The target is bacterial thioredoxin: MNEITDNTYKDELAVIQPVILDFWAPWCQPCHAIAPVVEAIAAKYQDRIKICKVNADDNPLLTVKYDVRGLPTLILIKNSRAIDRRVGLVSQTHIESMIDHHSPTAALDEVTHAI

The starting design is a 70-residue minibinder: NEYNYDAEEVLKAYELSKKMKVRAFFKELRKMKLSRATRRMVIRLVKARLRLRPPFFPPEDLALAEEEEQ

Computed backbone of the complex, before any changes:
């Protein structure tokens, strides 16, 4: 998974796909617990979303920009705008529901529209 | 810099803040030659850090940061 910093985020977020920012810190035990869940989602959704990690200790401008007040925080970004977030130790199902709610499968939509 | 602050100076001062007691850091911050916008952003970042890492910091540290912001 890609790491984003206060110095690189503008380029990393300039993409067509929705982006998930995973805010974490080394001292955050629930952040370590959610990491395998986030990795599984990255593999499952690899062509639909971009998942990036942000170390909140090392990237205070991003942390303030997105008003991150607890860890872990997952922020869904679409069209360069934060449109949803989940805070704390959340299940894989809850993260997938967030993704699917805001970004349904485009191929399915195209097939149903073709009539 | 969309807030008219110097991001390099902000981040440099922020890294110093992580290595000092909060009261000592604000004493040093007053000695630095920073624009008002840059100084305000440094204080904002320090406040955010103090809030993010509970209960690592005593309440007086956050109060000091709020006073410095004024």
């Amino acid at each position: 998974m890609n790491e984003i910093t206060d110095n690189t985020y503008k380029d990393e977020l300039a993409v067509i796909q929705p982006v998930i920012l995973d805010f974490w810190a080394p001292w955050c035990q629930p952040c370590h617990a959610i990491a395998p869940v986030v990795e599984a989602i990255a593999a499952k959704y690899q062509d639909r979303i971009k998942i990036c990690k942000v170390n909140a200790d090392d990237n205070p401008l991003l942390t303030v920009k997105y008003d991150v007040r607890g860890l872990p925080t997952l922020i869904l970004i679409k069209n360069s705008r934060a449109i949803d977030r989940r805070v704390g130790l959340v299940s894989q199902t809850h993260i997938e529901s967030m993704i699917d709610h805001h970004s349904p499968t485009a191929a399915l939509d195209e097939v149903t529209h073709a009539i | 810099n969309e807030y008219n602050y110097d991001a390099e100076e902000v981040l440099k001062a922020y890294e110093l803040s992580k290595k000092m007691k909060v009261r000592a850091f604000f004493k040093e911050l007053r000695k630095m030659k920073l624009s008002r916008a840059t100084r305000r952003m440094v204080i904002r970042l320090v406040k955010a850090r103090l809030r993010l890492r509970p209960p690592f910091f005593p309440p007086e540290d956050l109060a000091l940061a709020e006073e410095e912001e004024q």

The site on the target combines several kinds of surface. P60, L61 and V64 form a hydrophobic patch on a helix, just after a loop carrying the acidic D57 and D58. Another loop runs from V68 through R69 and G70 to L71, and the large aromatic W27 sits with C28 and P30.

At the start, binder helix 1 rests L11 against target P60 and L61, and Y14 against P60. From binder helix 3, M41, R44 and L45 share the same patch, L52 lies along target R69 to L71, and R53 meets target W27.

Each step edits the parent sequence, meaning the best design so far. Whether an edit strengthens binding, weakens it or leaves it alone is decided by calculation, and the structures too are computed rather than measured.

## Step 1: L11W + Y14F

L11W + Y14F is predicted to be strongly deleterious. In the parent sequence both binder residues touch target P60, and L11 also reaches L61, but the variant cannot be placed reliably on the target. Tryptophan adds considerable bulk, while phenylalanine removes the tyrosine hydroxyl. Either could upset the fit of helix 1.

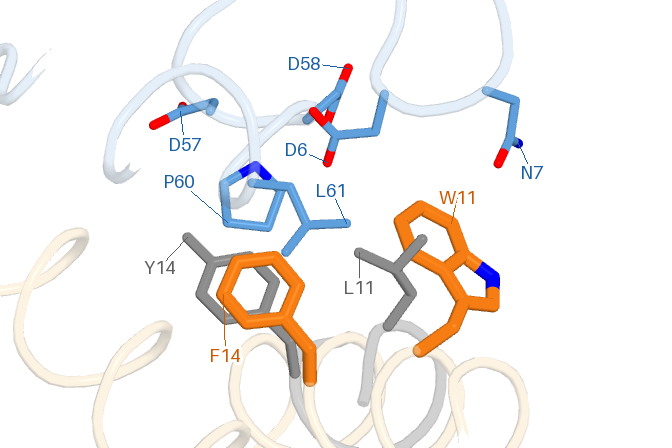
Binder edits L11W + Y14F near target D57, P60 and L61, with old side chains in gray, new ones in orange and target residues in blue. Throughout, dashed lines are the polar contacts of just the one model drawn; the text goes by what most predictions agree on, which may be fewer bonds.

## Step 2: Y14M + F56L

The calculation heavily disfavors Y14M + F56L, and again no dependable binding arrangement emerges. Methionine replaces the flat ring that lies against target P60 with a flexible chain. Aromatic rings often stack well on proline, so this is a plausible cause. Binder F56, in a loop, has no stable target contact at this stage, though its edit may also contribute.

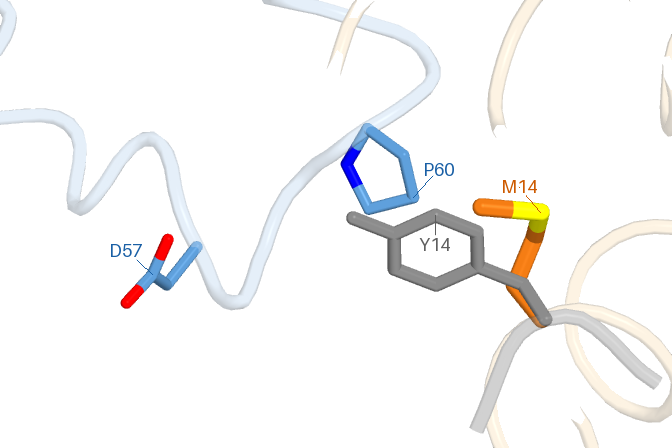
Binder edit Y14M beside target D57 and P60.

## Step 3: Y5M + M41V

With Y5M + M41V, the design is expected to be a much weaker binder. In the parent sequence, binder M41 leans on target L61 and binder Y5 just grazes it; after the edits, the binder's position is uncertain. Valine is shorter than methionine and less comfortable in a helix, so lost reach or a less stable helix 3 could be involved.

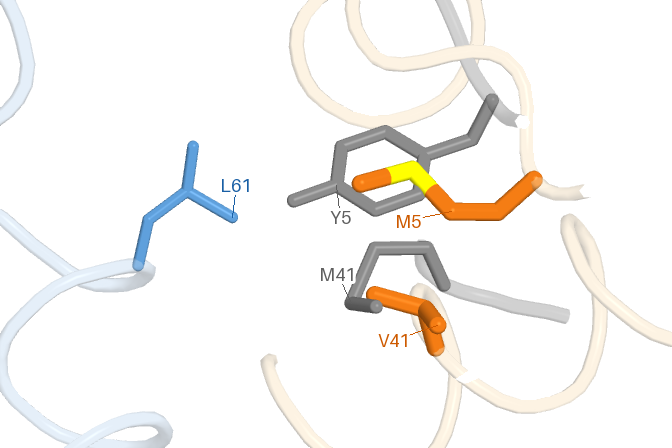
Binder edits Y5M + M41V around target L61.

## Step 4: A24E + F26W

A24E + F26W is predicted to be neutral. Both positions lie in binder helix 2, and neither holds a contact with the target before or after, which may be why a new charge and a larger ring are tolerated. Elsewhere, binder Y14 gains a hydrogen bond to the backbone of target D57. The starting design remains the parent sequence.

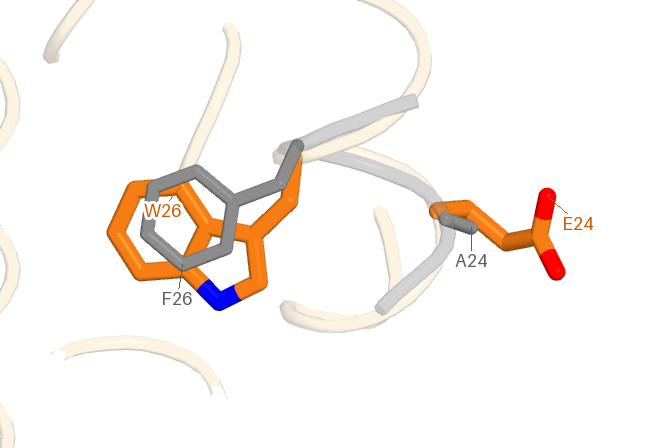
Binder edits A24E + F26W, with no target residue near enough to draw.

## Step 5: Y14F + L52K

After Y14F + L52K, the modelled interaction gets far weaker. Binder Y14 normally meets target P60 and binder L52 covers target R69, G70 and L71, but the variant yields no trustworthy complex. Lysine would bring a positive charge close to target R69, where leucine offers a nonpolar surface. Y14F also appears in step 1, however, so the missing hydroxyl is a suspect too.

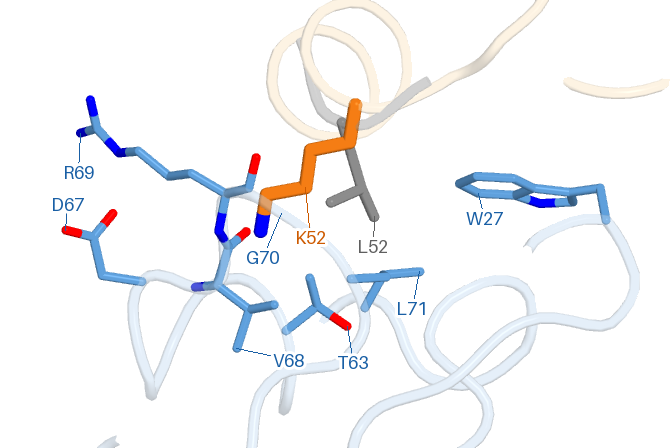
Binder edit L52K near target V68, R69, G70 and L71, with the variant laid onto the earlier design's pose.

## Step 6: V42I + P54L

V42I + P54L is predicted to be beneficial, and both edits enter the parent sequence. Neither helix 3 position makes a lasting target contact in either form, so the effect is probably indirect. Replacing proline restores a backbone NH and may change how the helix ends, while isoleucine may adjust the binder's internal packing.

The surrounding interface does shift. Binder Y14 hydrogen bonds to the backbone of target D57, and binder R49 settles against that aspartate. Meanwhile binder M41 leaves target L61, and binder E15 approaches the similarly charged target D58.

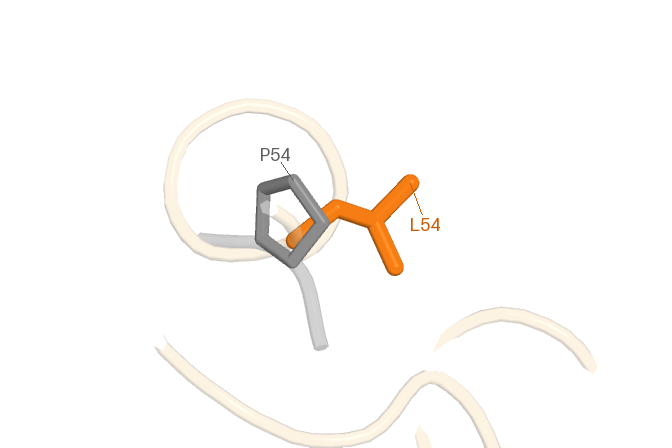
Binder edit P54L, with no target residue close enough to show.

## Step 7: L11V + R53H

L11V + R53H is predicted to be severely damaging. In the parent sequence, binder L11 contacts target P60 and L61, and binder R53 lies against target W27. The variant has no reliable placement. Both replacements are shorter, so they may loosen two separate parts of the interface at once.

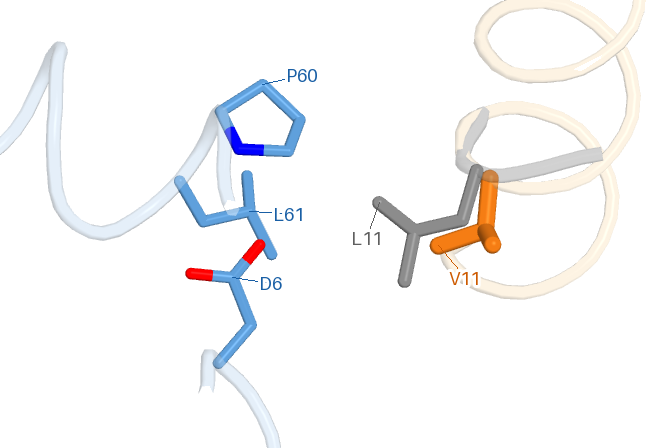
Binder edit L11V near target D6, P60 and L61, with the variant superimposed on the earlier design's pose.

## Step 8: K18R + F56M

K18R + F56M is strongly disfavored by the calculation. In the current parent sequence, K18 on binder helix 1 hydrogen bonds to the backbone of target D57 and forms a salt bridge with D58. Arginine keeps the bridge and touches D57, but loses the backbone bond. Binder F56 now covers target W27, C28 and P30, whereas methionine reaches only W27.

Target D57 also trades its salt bridge with binder R49 for one with R53. Any of these losses could matter, and the paired edits cannot be separated.

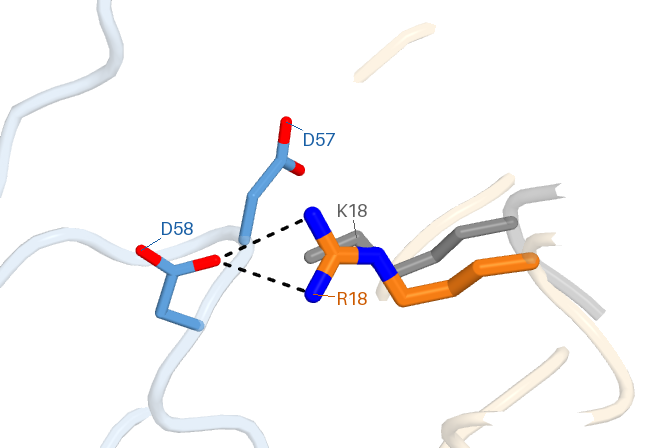
Binder edit K18R beside target D57 and D58.

## Step 9: L52R + F57S

The L52R + F57S variant is expected to be a far weaker binder, and it sits differently on the target. Binder L52 spans target V68 to L71, but arginine ends up hydrogen bonding to target N7 instead. In the binder's loop, serine gives up the contact F57 makes with target W27. Together with step 5, this suggests that a positive charge at binder position 52 suits the R69 loop poorly, although neither step tests it alone.

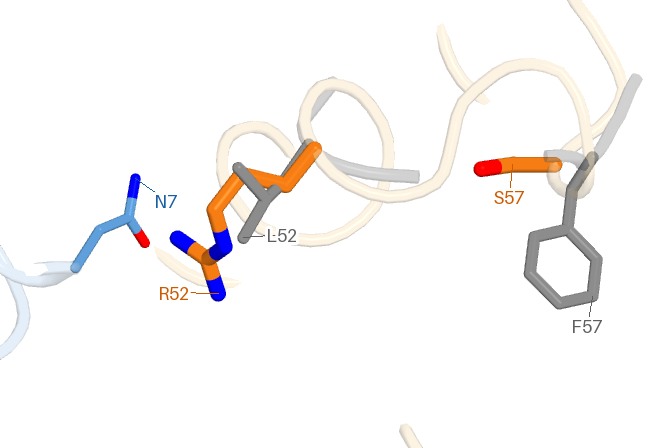
Binder edits L52R + F57S with target N7, the old binder laid onto the new pose.

## Step 10: L45A + F56W

With L45A + F56W the modelled interaction gets stronger, and this becomes the parent sequence. The edited positions do not explain why, since both lose contacts. Binder L45 touches target P60, L61 and V64, while alanine keeps only P60. Tryptophan retains target W27 but drops C28 and P30.

The gains lie elsewhere: binder Y5, L11 and Y14 now press against target L61, D6 and D57, respectively. One reading is that a small residue at position 45 lets helix 1 settle closer.

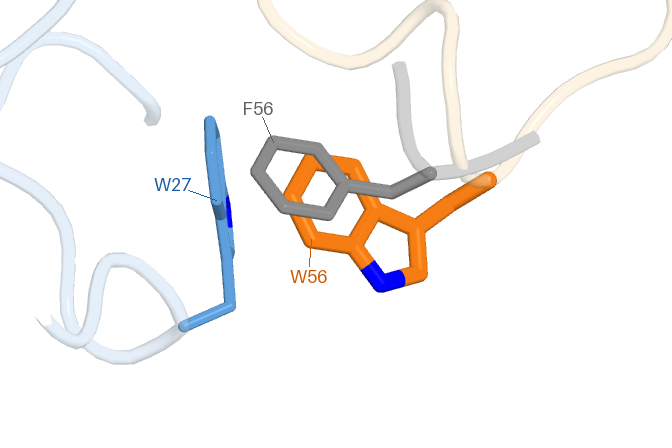
Binder edit F56W beside target W27, with the old binder superimposed on the new pose.

## Step 11: L11Y + L52V

L11Y + L52V is predicted to be deleterious. Tyrosine preserves the contacts of binder L11 with target D6, P60 and L61, and adds a hydrogen bond to D6. Valine still meets target V68, R69 and L71 but misses G70. Glycine has no side chain to extend toward a partner, so leucine's extra length may be useful here, though the bulk of tyrosine could also carry a cost.

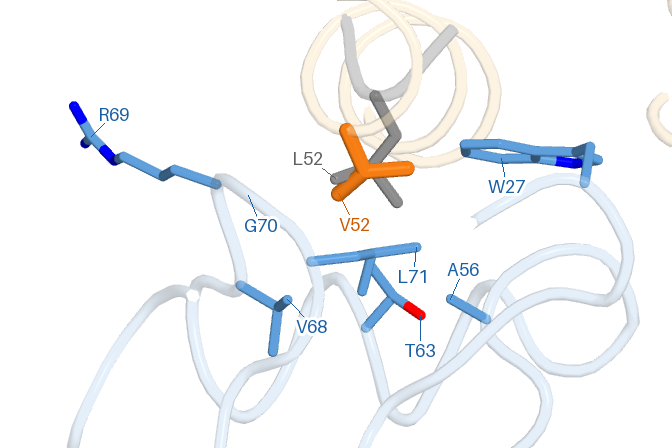
Binder edit L52V next to target V68, R69, G70 and L71.

## Step 12: K18H + R44L

The calculation disfavors K18H + R44L. Histidine keeps the hydrogen bond to the backbone of target D57, but it is usually uncharged, and the salt bridge to D58 disappears. So does the bridge from binder R49 to target D57. Leucine at binder position 44 only brushes target V64, which the longer arginine lies against. A more hydrophobic residue offers little if it cannot reach its partner.

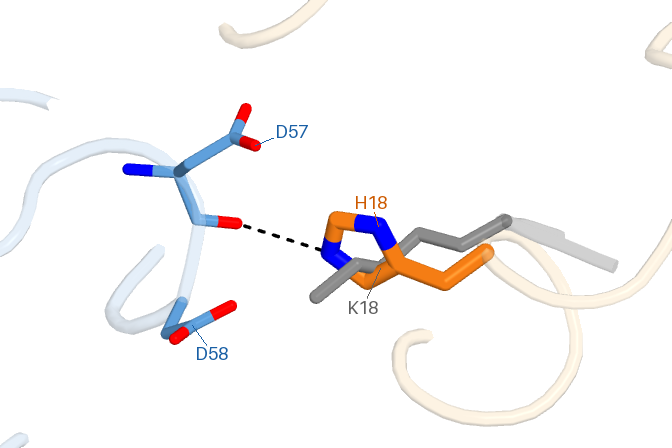
Binder edit K18H facing target D57 and D58.

## Step 13: R44L + A45Y

R44L + A45Y is expected to give a weaker binder. Leucine again makes only a glancing contact with target V64. Tyrosine extends the coverage at binder position 45 from target P60 to L61 and V64, and binder L52 picks up target T63. However, binder Y5 loses target L61, and binder L11 loses target D6 and L61. This fits the idea that bulk at position 45 holds helix 1 away, without ruling out R44L.

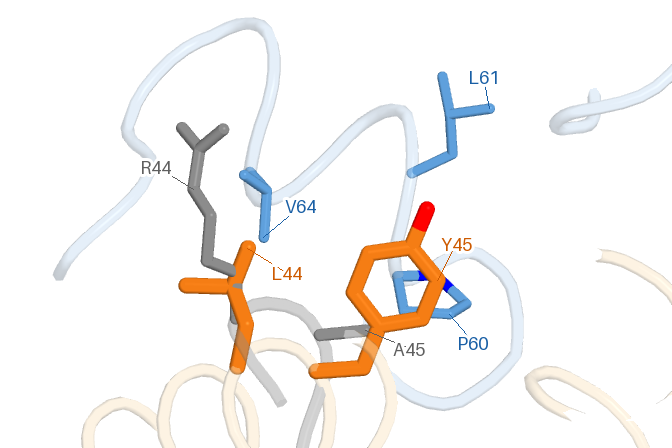
Binder edits R44L + A45Y over target P60, L61 and V64.

## Step 14: V10I + K18R

The modelled interaction gets weaker with V10I + K18R. Position 10 in binder helix 1 touches target L61 with either side chain, though binder Y5 loses its own contact there. Arginine forms salt bridges with both target D57 and D58, yet lacks lysine's hydrogen bond to the D57 backbone, as in step 8. The geometry of the charged group may therefore matter along with its charge.

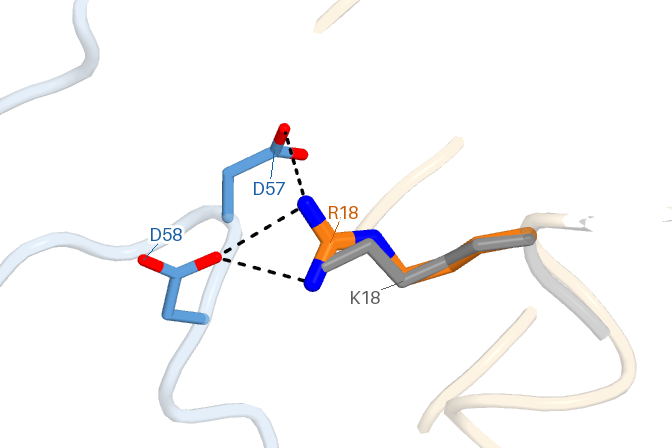
Binder edit K18R near target D57 and D58.

## Step 15: L11K + W56F

L11K + W56F is predicted to be advantageous and is carried into the parent sequence. Lysine exchanges leucine's contacts with target D6, P60 and L61 for a hydrogen bond to the backbone of target D58, and its positive charge plausibly suits this acidic neighborhood. W56F restores the binder's original phenylalanine, which again covers target C28 and P30 as well as W27. Either edit, or both, could supply the gain.

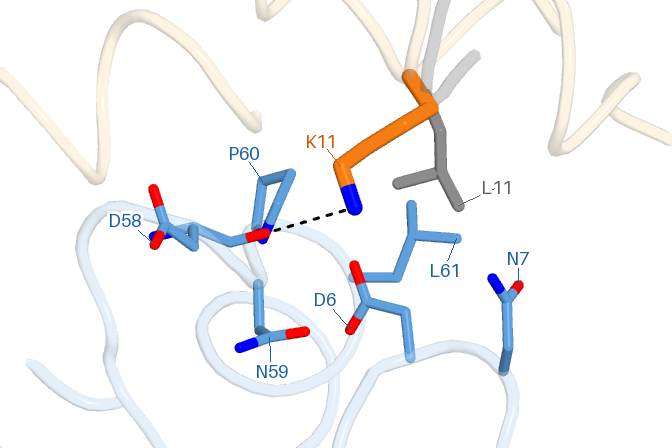
Binder edit L11K among target D6, D58, P60 and L61.

## Step 16: K18Y + R49L

K18Y + R49L is predicted to be highly deleterious. In the parent sequence, binder K18 forms salt bridges with target D57 and D58, and binder R49 pairs with D57. Tyrosine hydrogen bonds to D57, including its backbone, and leucine rests against it, but the salt bridges are gone. Neutral contacts appear to be a poor substitute for charge pairing at this loop.

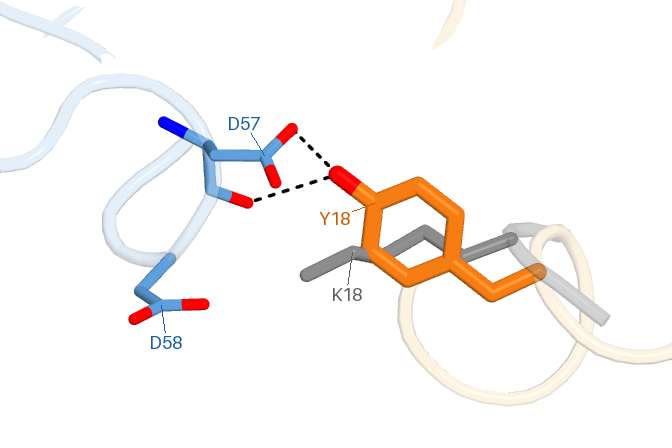
Binder edit K18Y alongside target D57 and D58.

## The final design and what the target wants

The best design comes from step 15 and is expected to be a much stronger binder than the start. Its net edits are L11K + V42I + L45A + P54L.

Its sequence is: NEYNYDAEEVKKAYELSKKMKVRAFFKELRKMKLSRATRRMIIRAVKARLRLRLPFFPPEDLALAEEEEQ

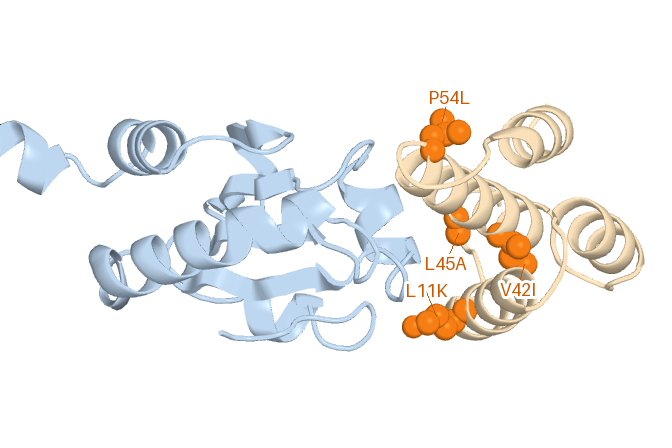
The whole final complex, with the target in pale blue, the binder in pale orange and side chains that differ from the start as orange spheres.

The predictions favor positive charge facing target D57 and D58. Binder K18 combines salt bridges with a backbone hydrogen bond, which arginine, histidine and tyrosine each fail to do. Binder R49, K11 and Y14 support it, and Y14 also covers target P60. Every variant replacing Y14 or K18 is disfavored, although edits always come in pairs, so single-position preferences remain inferences.

Over target P60, L61 and V64, the calculations favor coverage shared among binder Y5, V10, M41 and the long R44, with a small alanine at position 45. Leucine at binder position 52 suits the target loop from V68 to L71. Binder R53, F56 and F57 gather around target W27, with phenylalanine at 56 reaching more of that surface than methionine or tryptophan. Binder I42 and L54 are favored together without steadily touching the target.

The predictions argue against neutralizing binder positions 18 and 49, putting a positive or shorter side chain at 52, pairing a shorter residue at 44 with bulk at 45, or removing the aromatic rings at 56 and 57.